# Fitting a nanobody to a cold shock protein

The target, a cold shock protein from Desulfobacterales: MSNGIVKWFSESKGFGFIEHAGGGKDVFVHHSGINASGFKVLNEGDHVSFDIEDGPKGPSAANVTVI

The starting binder, a nanobody: DVQLVESGGGLVQPGGSLRLSCAASGRSISTDDMGWFRQAPGKEREFVVAISWGGKTIDAVSLEGRFTISRDNAKNTVYLQINSLRPEDTAVYYCASGRVPYLGALAYEEAYDYWGQGTLVTVSS

Predicted complex (target, then binder):
């Protein structure tokens, strides 16, 4: 489990990027990886916890929860 | 209706060069971010190169700088210059347009709202 801050997120496009607390490259987040009922959106500056999944296009965030 | 139409594909020899065009209609591309993707037979579509509306570019590192995007807003057209062609560059090349405030996002298909139908580039082996 990792922590970070949402760098930006587009509700209309359904994706964004998280700045990892440990540094490194920003982590991609698709709206389907957001752990929330109802609207699956994030806001710039949200503090989040998440898991990093390895995928064919590189790492992405899963189980993203606003904290 | 917005349309993107790619052209310039064809059969080329290894080591050759090719310039693809993407003509837009239905909206001006002057405020759009534009990108090129490709899909080789049996593979998922992958990012090639993009240019922001402000003129900054990002490309796929694995392609070693062989792909250059440019735009001509007066002609409502973007171009893809492909140099040092290799057999593995054989693919359908797609033009796309969108707008996002983060340059790195242009490497992702989700950034783009409009897509062309593609133009086939075949590099002989």
């Amino acid at each position: 489990m990792s922590n970070g801050i949402v760098k930006w997120f587009s509700e209309s496009k359904g994706f964004g990027f998280i700045e990892h607390a440990g540094g490194g490259k920003d982590v991609f987040v698709h709206h389907s990886g957001i752990n929330a009922s109802g609207f699956k959106v994030l806001n710039e500056g949200d503090h989040v916890s998440f898991d990093i999944e390895d995928g064919p296009k590189g790492p992405s965030a899963a189980n993203v929860t606003v904290i | 209706d917005v349309q993107l139409v790619e052209s310039g594909g064809g059969l080329v020899q290894p080591g050759g060069s090719l310039r693809l065009s993407c003509a837009a209609s239905g909206r001006s591309i002057s405020t759009d971010d534009m990108g090129w993707f490709r899909q080789a037979p049996g593979k998922e579509r992958e990012f090639v190169v993009a240019i922001s509306w402000g003129g900054k570019t990002i490309d796929a590192v694995s392609l070693e700088g062989r792909f250059t995007i440019s735009r001509d807003n007066a002609k409502n057209t973007v171009y893809l210059q492909i140099n040092s062609l290799r057999p593995e560059d054989t693919a359908v090349y797609y033009c796309a347009s969108g707008r996002v405030p983060y340059l790195g996002a242009l490497a992702y298909e989700e950034a783009y709202d409009y897509w062309g139908q593609g133009t086939l580039v075949t590099v002989s082996s």

The site is a patch of exposed aromatic residues on the target's strands, Trp8, Phe15, Phe17 and Phe28, bordered by charged residues such as Lys7, Lys13, Asp26 and Lys57. The starting nanobody meets it with CDR3, its third binding loop. Numbering runs sequentially along each chain rather than following an antibody scheme, and every mutation is in the binder.

All structures and binding outcomes here are computed, and none has been measured. Each trial modifies the running best and is compared with it.

## CDR3 and the aromatic patch

Problem: What happens with asparagine in place of Arg99 and isoleucine in place of Tyr102?

Solution: The predicted effect is negative, and the model cannot place the variant reliably. Arg99 only grazes the target's Lys13, whereas Tyr102 packs against its Lys7, Trp8 and Phe17 and hydrogen-bonds to Asp26. Losing tyrosine looks costlier, but this trial cannot separate the mutations.

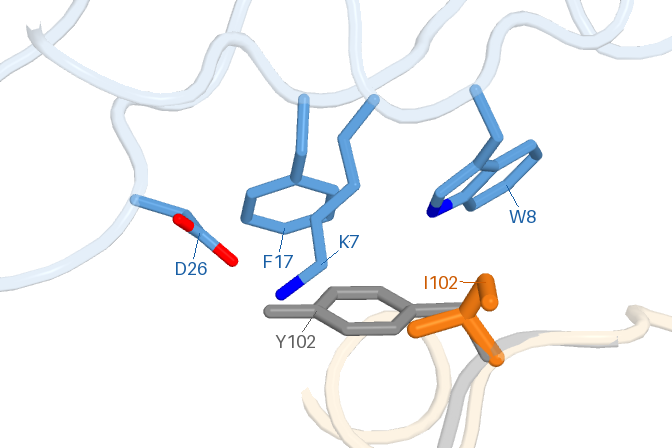
Isoleucine in place of Tyr102 beside the target's Lys7, Trp8, Phe17 and Asp26, with the old side chain gray, the new one orange and target residues blue. Each close-up shows one of several predicted models, with close polar atoms joined by dashes; a bond that most other predictions lack is treated as absent in the text.

Problem: How does valine in place of Tyr102 fare alone?

Solution: It underperforms in silico, with no dependable binding geometry. Valine is short and nonpolar, so it probably can neither span the target's two rings nor preserve the bond to Asp26.

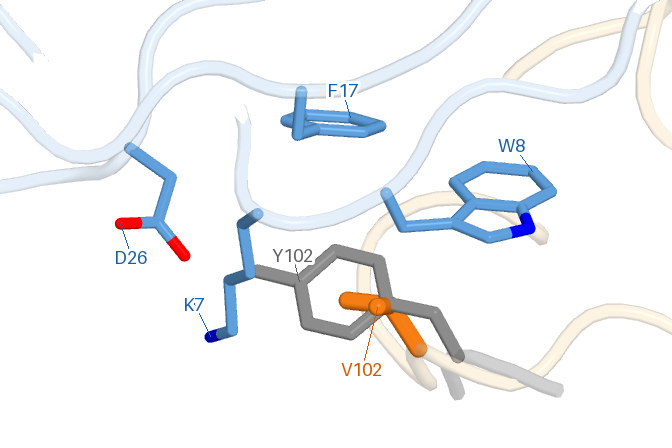
Valine in place of Tyr102, with the target's Lys7, Trp8, Phe17 and Asp26.

Problem: What about aspartate in place of Glu110 and serine in place of Asp113?

Solution: The calculation disfavors the pair and leaves its placement uncertain. Glu110 rests on the target's Phe15, and Asp113 forms a salt bridge with Lys13. Shortening one and neutralizing the other could each contribute.

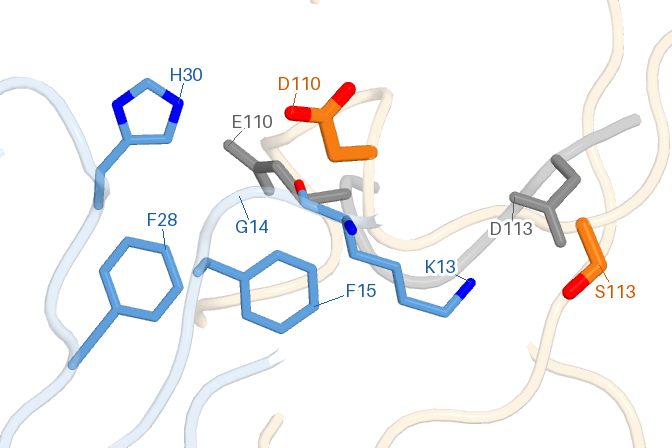
Aspartate in place of Glu110 and serine in place of Asp113, near the target's Lys13, Phe15 and Phe28.

Problem: What does tyrosine in place of Pro101 do?

Solution: It is expected to reduce affinity, and no clear pose emerges. Proline lies against the target's Trp8 while restricting the loop's backbone. Tyrosine may be too bulky here, or leave the loop too flexible.

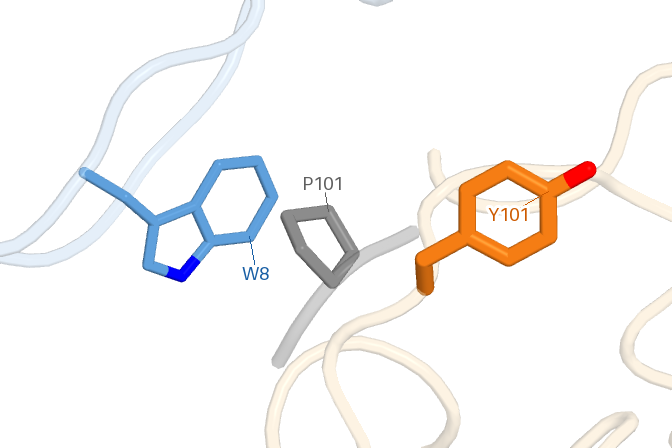
Tyrosine in place of Pro101, beside the target's Trp8.

Problem: And glycine in place of Ala111?

Solution: This variant is less likely to bind, by the model, and its position is unresolved. Ala111 touches the target's Phe15 and makes a backbone hydrogen bond to Lys13. Glycine could still form that bond, so the missing methyl group or added flexibility is the likelier cause. The starting design remains the running best.

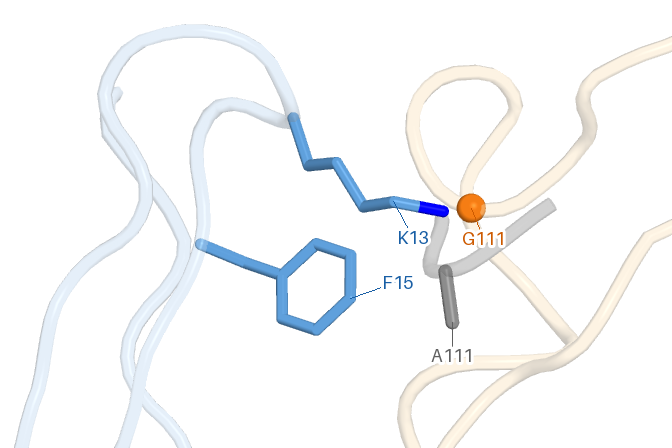
Glycine in place of Ala111, with the target's Lys13 and Phe15.

## Around the target's phenylalanines

Problem: How does leucine in place of Glu110 compare?

Solution: It is expected to enhance affinity and joins the running best. Glutamate packs only on the target's Phe15, while leucine reaches Phe28 too. A branched hydrocarbon plausibly suits these rings better than a carboxylate, which is costly to strip of water.

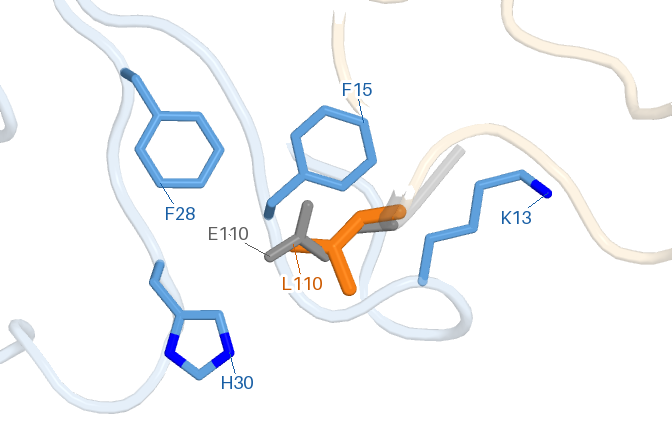
Leucine in place of Glu110, among the target's Lys13, Phe15, Phe28 and His30.

Problem: What follows from glutamine in place of Tyr102?

Solution: The predicted effect is strongly negative, without a trustworthy pose. Glutamine can hydrogen-bond, but in this loop it apparently cannot make up for the tyrosine ring's packing against the target's Lys7, Trp8 and Phe17.

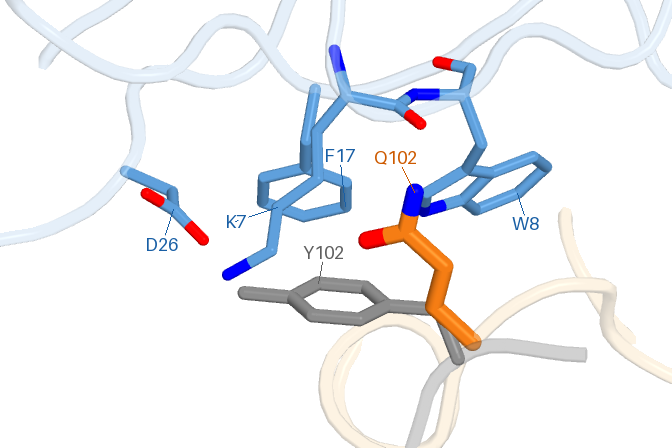
Glutamine in place of Tyr102, with the target's Lys7, Trp8, Phe17 and Asp26.

Problem: What about valine in place of Tyr108?

Solution: It underperforms badly in silico and finds no convincing position. Tyr108 covers the target's Phe17 and Phe28. Valine is hydrophobic, but probably lacks the reach and flat face to do likewise.

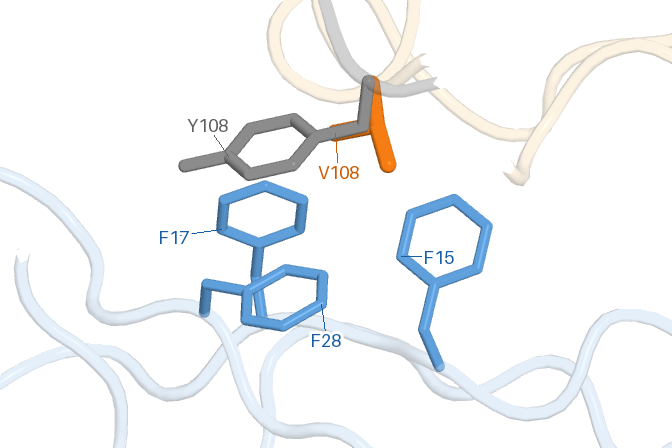
Valine in place of Tyr108, near the target's Phe15, Phe17 and Phe28.

Problem: What happens with glycine in place of Ala105 and phenylalanine in place of Tyr112?

Solution: The pair is far less likely to bind, by the model, which cannot settle on a complex. Ala105 nestles against the target's Trp8 and Phe15, while Tyr112 has no consistent contact. That makes the lost methyl group a suspect, though glycine is not tested alone.

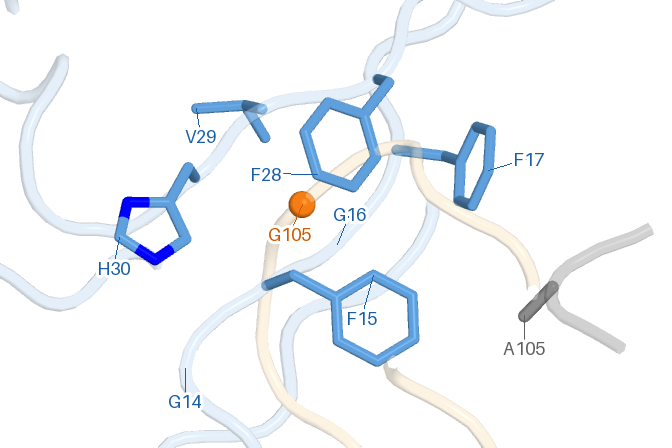
Glycine in place of Ala105, with target residues including Phe15, Phe17 and Phe28.

Problem: How about glutamine in place of Tyr102 together with arginine in place of Gly104?

Solution: The calculation strongly favors this pair, and both mutations enter the running best. Gln102 gives up tyrosine's contact with the target's Lys7, but still packs on Trp8 and Phe17 and hydrogen-bonds to both Trp8 and Asp26. Where Gly104 merely brushes Phe17, arginine lies against the ring and bonds to the backbone of Asp26 and Lys57. The binder's Ala107 also gains a backbone hydrogen bond to Lys57.

Glutamine alone does poorly on the same background, so arginine makes the difference, perhaps by anchoring the loop with its long stem and hydrogen-bonding tip. Whether arginine needs the glutamine is untested.

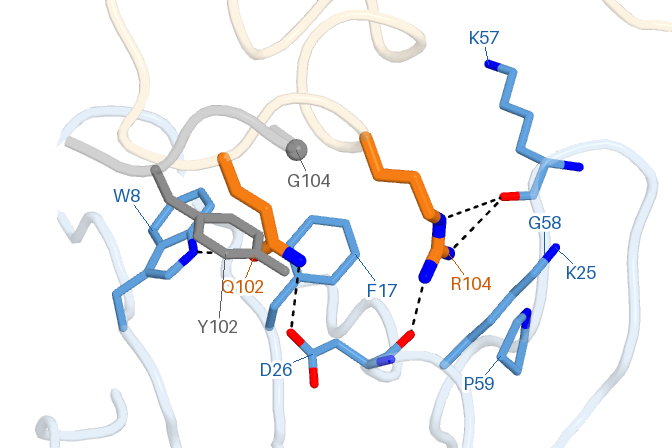
Glutamine in place of Tyr102 and arginine in place of Gly104, with target residues including Trp8, Phe17, Asp26 and Lys57.

## CDR3 from Val100 to Leu110

Problem: What do isoleucine in place of Val100 and leucine in place of Tyr108 do?

Solution: They are expected to reduce affinity sharply, and the pose becomes unreliable. In the running best, Val100 touches the target's Trp8, Lys13 and Phe15, and Tyr108 touches Phe17, Phe28 and Lys57. Both replacements are hydrophobic, suggesting that shape matters at one position or both.

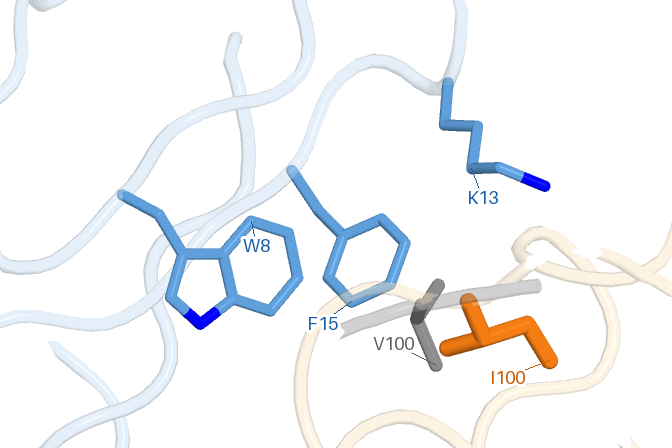
Isoleucine in place of Val100, with the target's Trp8, Lys13 and Phe15.

Problem: And threonine in place of Val100 with arginine in place of Tyr108?

Solution: The pair is heavily disfavored by the calculation, with no credible placement. Threonine keeps valine's shape but brings a hydroxyl to largely nonpolar surroundings. Arginine replaces a ring with a positive charge near the target's Lys57. Either could be responsible.

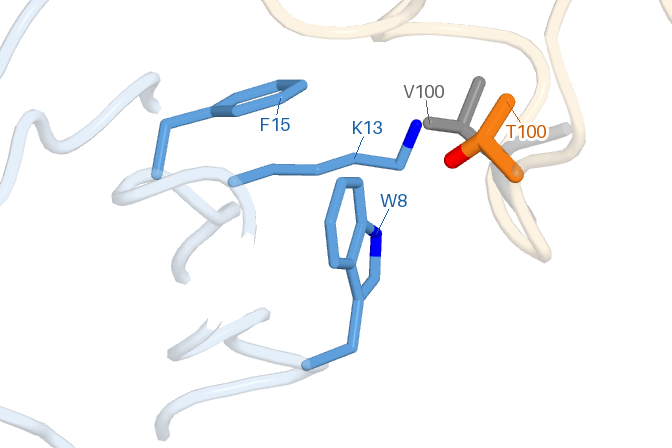
Threonine in place of Val100, with the target's Trp8, Lys13 and Phe15.

Problem: How does leucine in place of Pro101 fare?

Solution: Its predicted effect is large and negative, and the complex is poorly defined. Leucine could offer the target's Trp8 a nonpolar surface, so the result suggests that proline's compactness or rigidity matters.

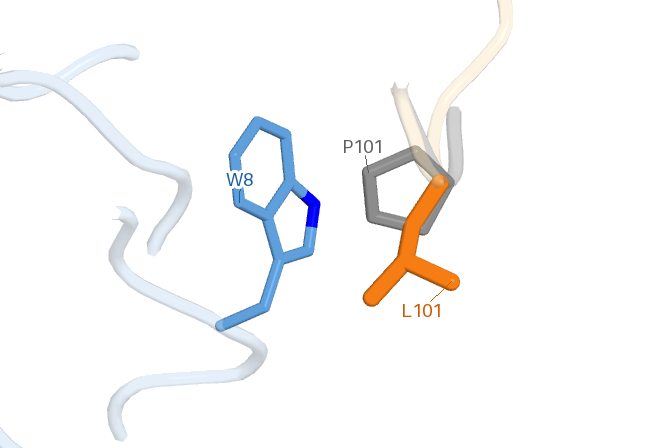
Leucine in place of Pro101, beside the target's Trp8.

Problem: What about phenylalanine in place of Pro101 and aspartate in place of Ala107?

Solution: The variant is much less likely to bind, by the model, and lacks a firm pose. Proline's fit against the target's Trp8 is again removed. Ala107 bonds to Lys57 through the backbone, which aspartate could also do, but its own effect cannot be separated out.

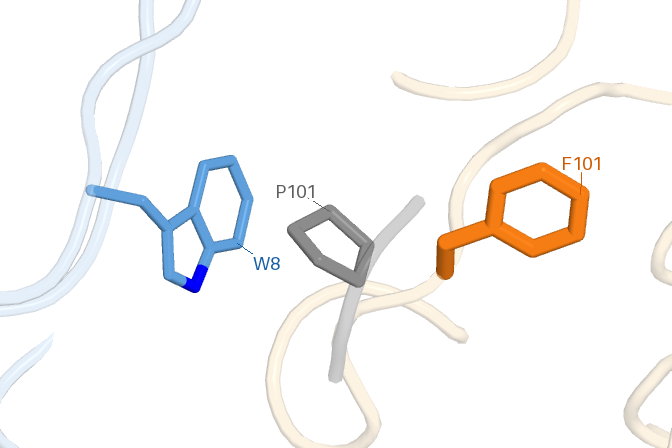
Phenylalanine in place of Pro101, beside the target's Trp8.

Problem: What comes of leucine in place of Tyr108 and phenylalanine in place of Leu110?

Solution: They underperform by a wide margin in silico, leaving the arrangement in doubt. Tyr108 and Leu110 both touch the target's Phe28, with Leu110 also on Phe15. A new ring at 110 apparently does not compensate for removing one at 108, and might itself crowd the site.

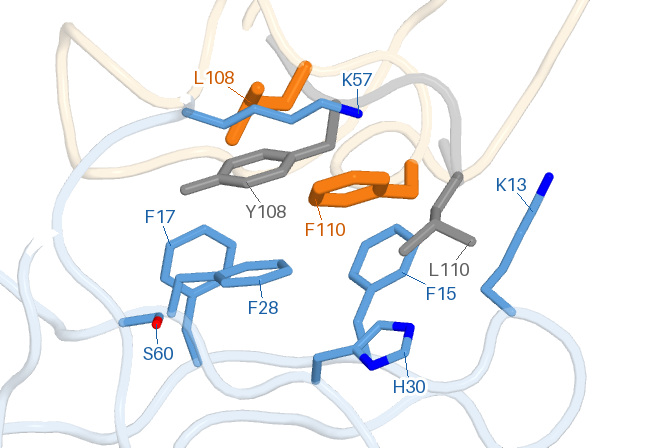
Leucine in place of Tyr108 and phenylalanine in place of Leu110, with target residues including Phe15, Phe17, Phe28 and Lys57.

## Across the three binding loops

Problem: What does arginine in place of Thr31, in CDR1, do?

Solution: The predicted effect is roughly neutral, so the mutation is not kept. Neither side chain makes lasting contact with the target, which likely explains the indifference.

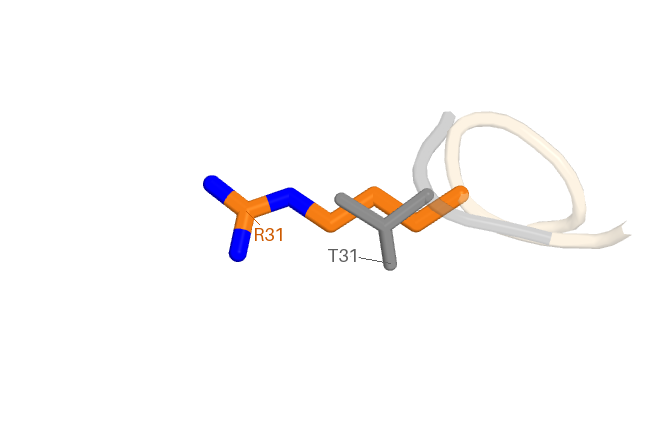
Arginine in place of Thr31, with no target residue near enough to draw.

Problem: How about aspartate in place of Tyr108 and tyrosine in place of Asp113?

Solution: A steep drop in affinity is expected, with no reliable pose. The pair puts a carboxylate where a ring meets the target's Phe17 and Phe28, and removes the charge that pairs with Lys13. Their shares of the loss are unknown.

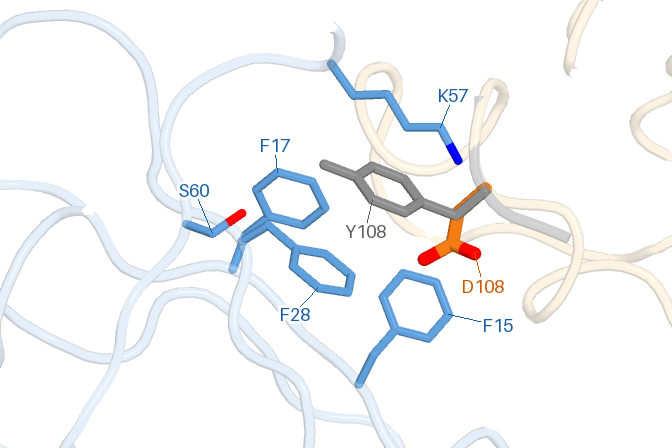
Aspartate in place of Tyr108, with target residues including Phe17, Phe28 and Lys57.

Problem: What happens with serine in place of Trp53, in CDR2?

Solution: It performs about equally in silico, and the running best stands. Despite the large difference in size, neither residue steadily engages the target.

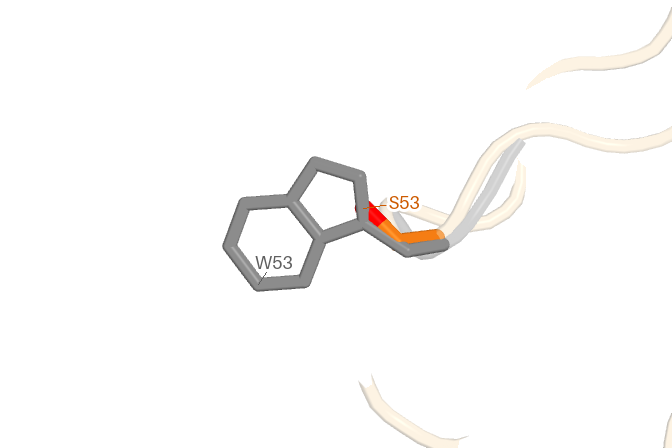
Serine in place of Trp53, with no target residue near enough to draw.

Problem: What about methionine in place of Ala107 and phenylalanine in place of Tyr112?

Solution: The pair is favored by the calculation, and both mutations are kept. Met107 retains the backbone hydrogen bond to the target's Lys57 and adds packing against it, plausibly along lysine's hydrocarbon stem. Residue 112 only skims Lys13 before and after. The contacts point toward methionine, but no trial isolates it.

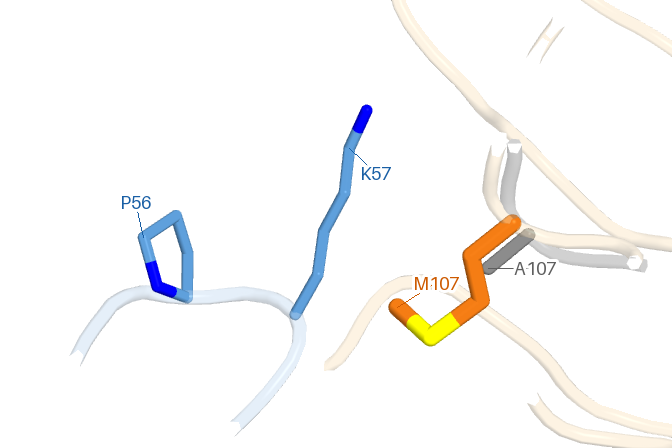
Methionine in place of Ala107, beside the target's Pro56 and Lys57.

## What the target wants

The best design overall carries Gln102, Arg104, Met107, Leu110 and Phe112. It far outperforms the start in silico, and its interface is modelled with confidence.

Its sequence: DVQLVESGGGLVQPGGSLRLSCAASGRSISTDDMGWFRQAPGKEREFVVAISWGGKTIDAVSLEGRFTISRDNAKNTVYLQINSLRPEDTAVYYCASGRVPQLRALMYELAFDYWGQGTLVTVSS

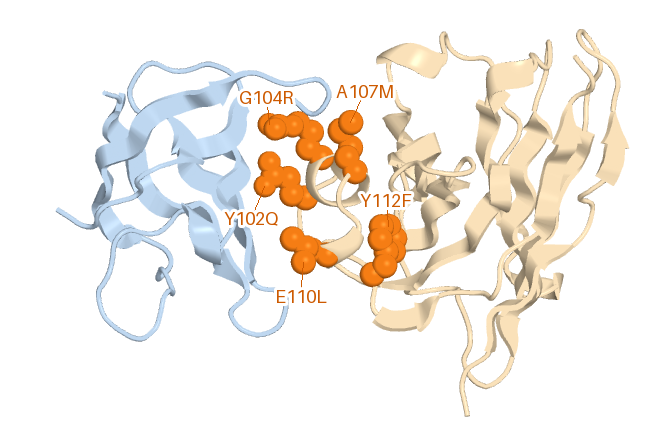
The final complex, with the target pale blue, the binder pale orange and side chains that differ from the start as orange spheres.

The predictions favor a CDR3 that covers the target's aromatic patch with closely fitting side chains and secures its edges with polar bonds. Over the patch, they favor the binder's compact Pro101 on Trp8, small Ala105 against Trp8 and Phe15, aromatic Tyr108 on Phe28 and Lys57, and nonpolar Leu110 on Phe15.

At one edge, they favor Gln102 accompanied by Arg104. Together these cover the target's Trp8 and Phe17 and hydrogen-bond to Trp8, Asp26 and the backbone of Lys57 and Pro59, while Met107 lies along Lys57. At the other edge, the target's Lys13 receives packing from Val100, a backbone hydrogen bond from Ala111 and a salt bridge from Asp113.

The calculations disfavor replacing Pro101 with bulkier residues, removing the ring at 108, or giving up Tyr102 without Arg104 present. Glycine at 111 is also disfavored, while the evidence for keeping Val100, Ala105 and Asp113 comes only from paired mutations. The mutations tried in CDR1 and CDR2 leave predicted binding about the same.